# Side-chain requirements of a minibinder against an archaeal flavodoxin-like protein

The target, a flavodoxin-like domain-containing protein from Archaea: MQLCKKFGRGRLKMNGIIVYGTHFGATKGTAEEIAKILRDNDFDVKLVNVQEEKVKDISEYELVIVGSSLANCKWNRPAEDFVKKFHKEFEHKKLALFVSSVKTIAEREANMEEIANIRKIAFDDKIAKFNLKPIKMGLFGGILDYNKMGFFTRKAMEVAFISRLQNNGFKEAEPGVYDLRDWDEIRSWARELAKKTRD

The starting design, a helical minibinder of 78 residues: SEVEEAKAIVFNVHNEDIIKQLLVLYGKLAEEVKAQGTEESAEDAKISERIYAALEVALENAQNGGTADELREKFAQM

Co-folded model of the target and the binder:
Amino acid sequence: MQLCKKFGRGRLKMNGIIVYGTHFGATKGTAEEIAKILRDNDFDVKLVNVQEEKVKDISEYELVIVGSSLANCKWNRPAEDFVKKFHKEFEHKKLALFVSSVKTIAEREANMEEIANIRKIAFDDKIAKFNLKPIKMGLFGGILDYNKMGFFTRKAMEVAFISRLQNNGFKEAEPGVYDLRDWDEIRSWARELAKKTRD
Amino acid sequence: SEVEEAKAIVFNVHNEDIIKQLLVLYGKLAEEVKAQGTEESAEDAKISERIYAALEVALENAQNGGTADELREKFAQM
Repeated sequence: MQLCKKFGRGRLKMNGIIVYGTHFGATKGTAEEIAKILRDNDFDVKLVNVQEEKVKDISEYELVIVGSSLANCKWNRPAEDFVKKFHKEFEHKKLALFVSSVKTIAEREANMEEIANIRKIAFDDKIAKFNLKPIKMGLFGGILDYNKMGFFTRKAMEVAFISRLQNNGFKEAEPGVYDLRDWDEIRSWARELAKKTRD
Repeated sequence: SEVEEAKAIVFNVHNEDIIKQLLVLYGKLAEEVKAQGTEESAEDAKISERIYAALEVALENAQNGGTADELREKFAQM
């Protein structure tokens, strides 16, 4: 006696896209980990570095995640251009935002004013500019890579941040490179996003 | 530009003592670069001087109890 009936081919997965722009690579690694967590939670996720690939259409995605680094108190321009192009379509989708920043330094110092200022630049200003309604926002640590800075910029960064980095227990990942990411925070955020997307 | 990059760093510095250290640094750096006596070094000195000017605005803002929004507006006027 053979059972010829086939049961459900492939569970329906939530379709998502993560679009990101990065200066020092932190936002790429963060986007990859978010994608991994979402895939583990039955999402089908496309991952796009918007600096290397143009996104022409988002109609098939139920979840849109935009990630950016902050440089010069600004989003990565290609990442912001993606938001500018598609922000009206976000009204019919679930939107999440994340930003790679120096927040982790301020957080270890309990500097709530600095954290609020970073959050304003990263999220509040963009939400207001484009009338965004994200279901979740993630303010994360990024990477400081002094080797990629101009001579004068590096001098300012060294004076402004070196003692703060050392006093708060940050160590160089490579010469001139500080990794400010808290992977437990990022993973927890991604799991909560998966829950929120499903209601 | 490095001037805009340095302004962003200055914008995030809320410590008066750090701003004063940066003023000393960029003031000396402008003098040292000018002393090299080349056309290239004169251009580099201008970069240091513009950063110094932004630091002066940030110091005044901090000493007067100014907000981050007020500093952002002052930088936009430069």

The site centres on a largely hydrophobic target helix carrying F151, F152, T153, K155, A156, M157 and V159, with loop residues N72 and C73 nearby. Binder helix 1 spans the loop and this helix, helix 2 lies along the helix, and helix 3 gathers around target F152. All structures and effects described here are computational predictions, unconfirmed by experiment.

1. The mutation E2Q, in binder helix 1, is predicted to be helpful, and the variant becomes the running best. Glutamine, like glutamate, rests against target G150 and F152 and hydrogen-bonds to the backbone of F151, F152 and T153. A charge is evidently unnecessary here, although the unchanged contacts do not explain the gain.

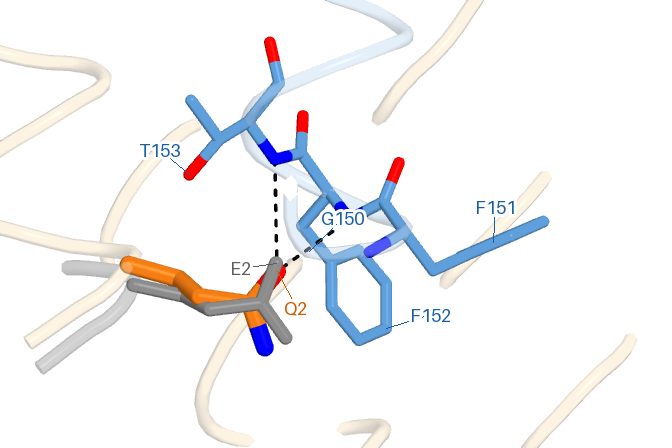
E2Q, with the old side chain in gray, the new one in orange, and target G150, F151, F152 and T153 in blue. Throughout, dashed lines are the polar contacts of just the one model drawn; the text follows the consensus of the predictions, so the two can differ.

2. With E5N, predicted affinity decreases sharply from that of the running best. The helix 1 glutamate lies against target N72 and T153 and hydrogen-bonds to the latter, whereas the variant cannot be placed reliably on the target. Asparagine, shorter and neutral, may be unable to sustain that bond.

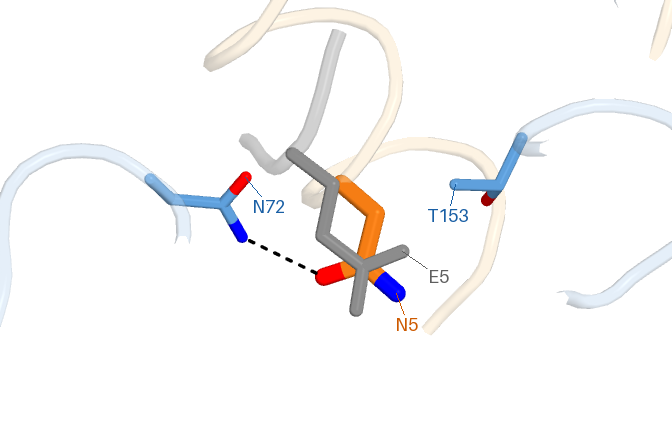
E5N beside target N72 and T153.

3. A6K, also in helix 1, is predicted to be very harmful. The alanine only grazes target A156, and with lysine no dependable binding arrangement emerges. A long, charged side chain is probably hard to accommodate against this nonpolar patch.

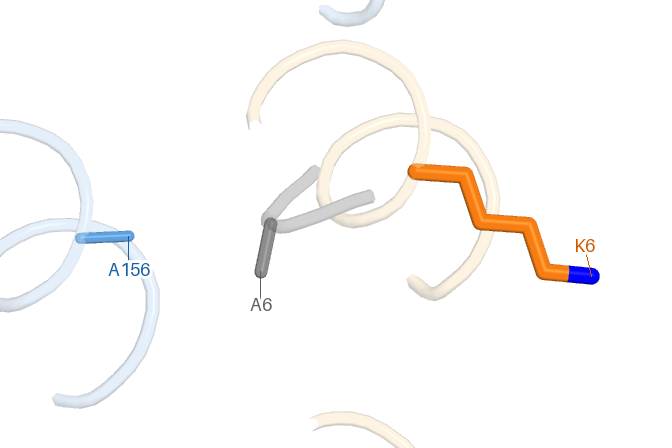
A6K near target A156, with the variant superimposed on the earlier design's pose.

4. E5Y brings a large decrease in predicted affinity. The glutamate's contacts with target N72 and T153 give way to an uncertain placement of the whole binder. Since both a small amide and a large aromatic ring fare badly, the position seems to depend on glutamate's reach, its charge or both.

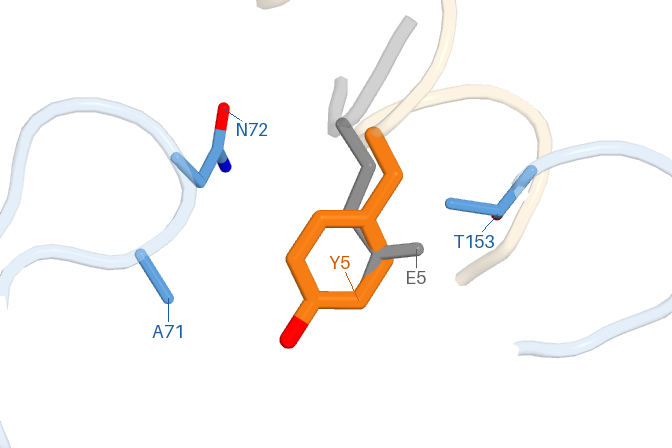
E5Y with target A71, N72 and T153.

5. Predicted affinity falls steeply with I18V, in helix 2. Isoleucine makes only marginal contact with target V159 and A160, yet removing one carbon leaves no trustworthy model of the complex. The contacts do not account for so large an effect.

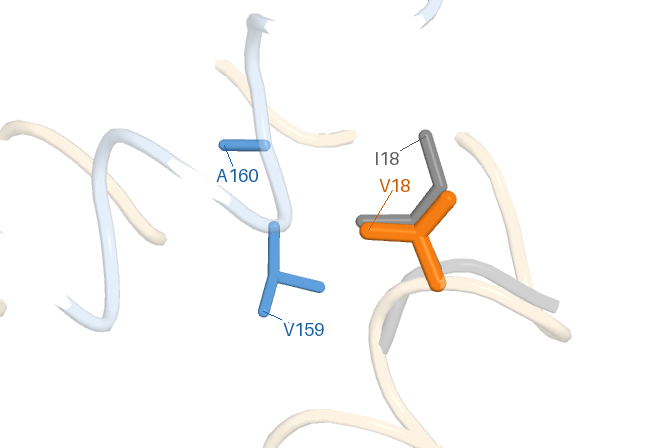
I18V near target V159 and A160.

6. L25I, further along helix 2, is predicted to be harmless, but offers no advantage and is not kept. Leucine lies against target K155, while isoleucine merely brushes V159. Binder Y26 takes up contact with K155, which may offset the loss.

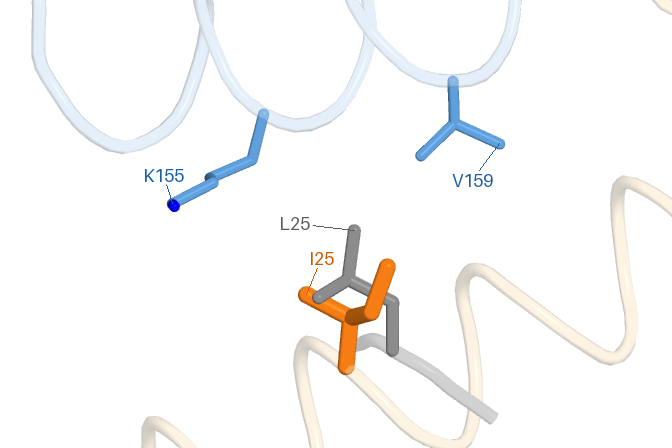
L25I alongside target K155 and V159.

7. Predicted affinity increases with N12M, which joins E2Q in the running best. The helix 1 asparagine scarcely reaches target C73 and N117. Methionine settles against target I118, and its backbone hydrogen-bonds to N117. Binder A8 also gains contact with target C73, and binder F11 with I121. A flexible, nonpolar side chain plausibly suits I118 and draws helix 1 against this second target helix.

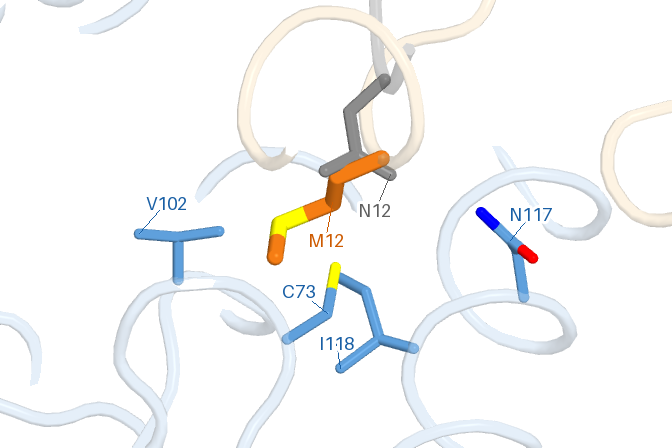
N12M among target C73, V102, N117 and I118.

8. A6V is predicted to be very helpful and is carried forward with E2Q/N12M. Valine sits against target A156, which alanine hardly reaches. Binder F11 exchanges target C73 for N117 and K120, binder A8 leaves target N72, and binder R72 is no longer close to the like charge of target K120. Given the result with lysine, the likely explanation is a small hydrophobic gap that valine fills, although the adjustments elsewhere may contribute.

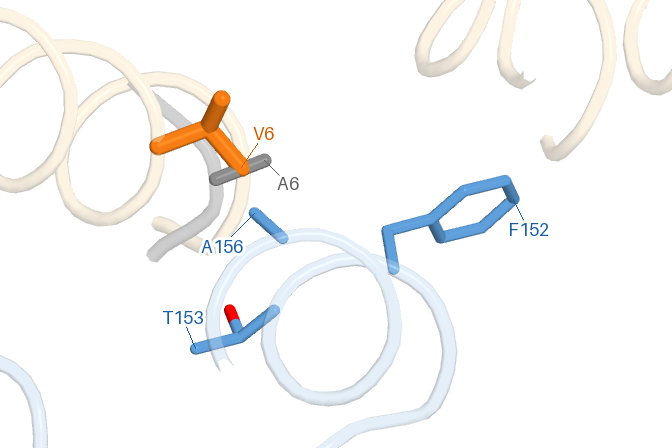
A6V with target F152, T153 and A156.

9. A8W, in helix 1, lowers predicted affinity relative to the new running best. Tryptophan keeps alanine's contact with target C73 and adds I121, but binder F11 loses target K120. The bulky ring may compete with F11, which already occupies the surface of I121.

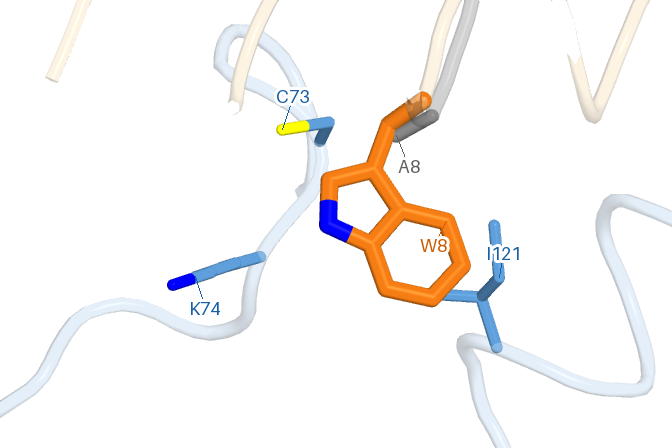
A8W beside target C73, K74 and I121.

10. The helix 1 mutation V13H is predicted to be strongly harmful. Histidine retains valine's contact with target F161, adds A160 and hydrogen-bonds to R164. However, binder F11 and M12 both lose their backbone hydrogen bonds to target N117, and F11 leaves K120, while binder A8 returns to target N72. Fitting the larger, more polar ring appears to cost more along the helix than it gains locally.

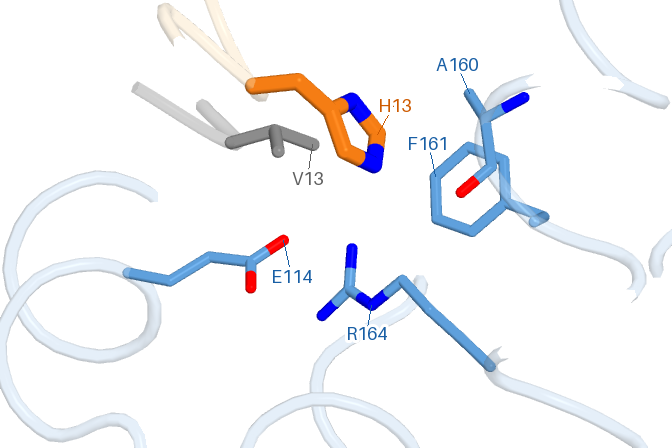
V13H among target E114, A160, F161 and R164.

11. Predicted affinity decreases with R72N, in binder helix 4. Arginine forms a salt bridge with target D125, whereas asparagine makes no consistent contact with the target, and binder F11 also loses target K120. The long, positive side chain probably supplies a useful charge pairing that a short amide cannot.

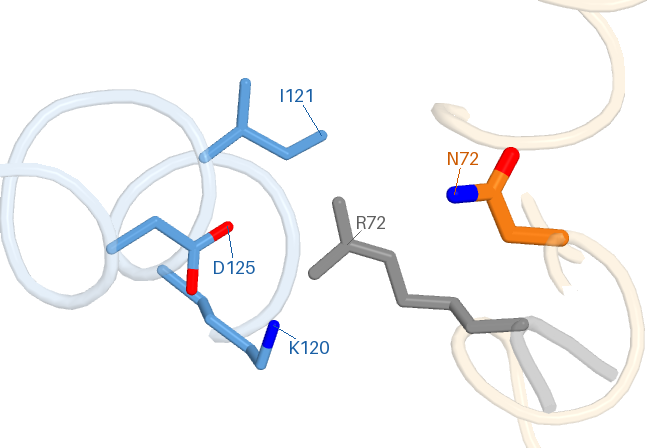
Binder mutation R72N with target K120, I121 and D125.

12. L22Y, in helix 2, causes a large drop in predicted affinity. Tyrosine preserves leucine's contacts with target A156 and V159 and adds a hydrogen bond to the A156 backbone. Binder A8 regains target N72, but binder F11 parts from N117 and K120, losing its backbone hydrogen bond too. As with V13H, extra bulk against one target helix may lever the binder away from the other.

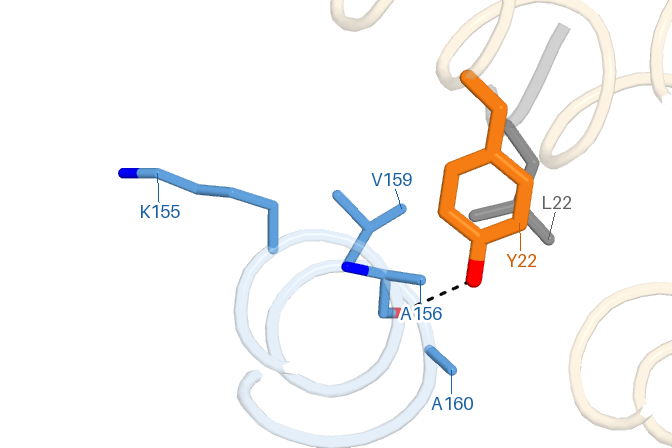
L22Y alongside target K155, A156, V159 and A160.

13. F11N is predicted to be very harmful. The helix 1 phenylalanine covers target N117, K120 and I121 and bonds to N117 through its backbone, while asparagine only skims C73. Binder Q2 also loses target G150 and its hydrogen bonds to F151 and F152. A new salt bridge from binder E4 to target K74 and contact between binder A8 and target N72 do not compensate, suggesting that the broad nonpolar ring anchors the helix.

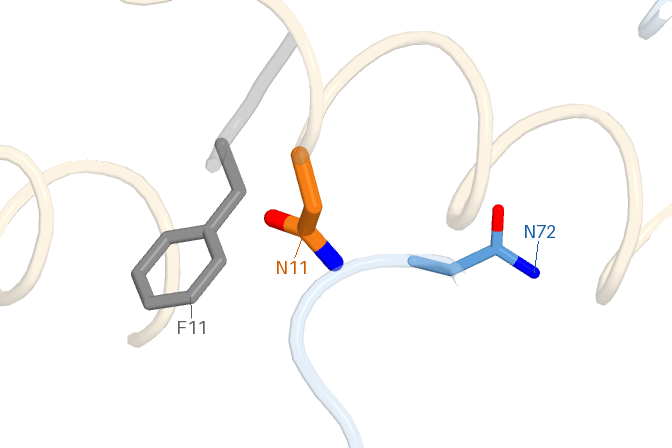
F11N and target N72, with the old binder superimposed on the new pose.

14. With D44A, in helix 3, predicted affinity decreases greatly. Aspartate rests against target F152, which alanine scarcely meets, and the binder shifts position. Binder E5 and I9 move onto F152, and E5 bonds to the target T153 backbone, while binder Q2 loses target G150 and its bonds to F151 and F152. Aspartate may help hold the arrangement around F152, although it has no salt bridge to the target.

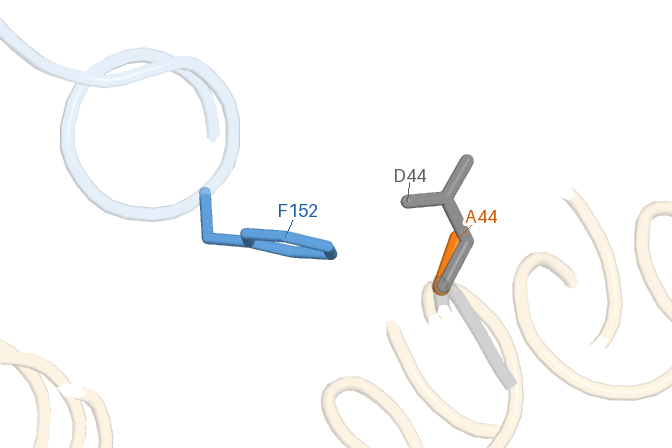
D44A and target F152, with the old binder overlaid on the new pose.

15. L25Q leaves predicted affinity about the same, and the running best stands. Glutamine replaces leucine's contact with target K155 by glancing contacts with K155 and V159, and binder Y26 again takes up K155. Tolerance of both isoleucine and a polar amide suggests a peripheral position.

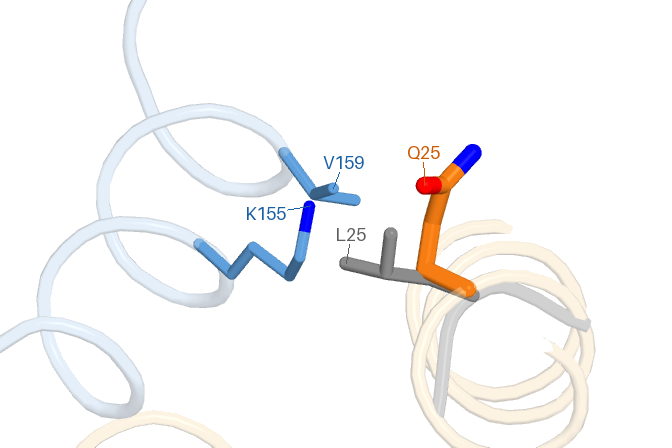
L25Q near target K155 and V159.

The best design overall is E2Q/A6V/N12M, with a confidently modelled interface and much higher predicted affinity than the start: SQVEEVKAIVFMVHNEDIIKQLLVLYGKLAEEVKAQGTEESAEDAKISERIYAALEVALENAQNGGTADELREKFAQM

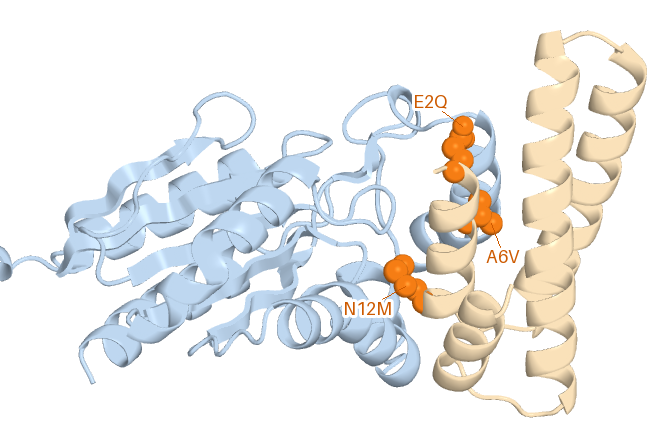
The whole final complex, with the target in pale blue, the binder in pale orange and the side chains of E2Q/A6V/N12M as orange spheres.

The predictions favor a binder that joins two target helices through closely fitted nonpolar side chains. On the first, target A156 suits a compact valine at binder position 6 and leucine at 22, target F161 suits valine at 13, and target A160 suits isoleucine at 18. Binder Y26, D44, I47 and I51 surround target F152, although only D44 is tested by mutation. On the second helix, target N117, I118, K120 and I121 favor phenylalanine at 11 and methionine at 12.

The preferred polar residues have specific partners: glutamine at 2 for the target backbone at F151 to T153, glutamate at 5 for target T153, and arginine at 72 for target D125. Position 25 tolerates both replacements tried. The predictions disfavor lysine at 6, replacement of E5, shorter side chains at 11, 18, 44 and 72, and bulky rings at 8, 13 and 22, where new local contacts come at the expense of those with target N117 or K120.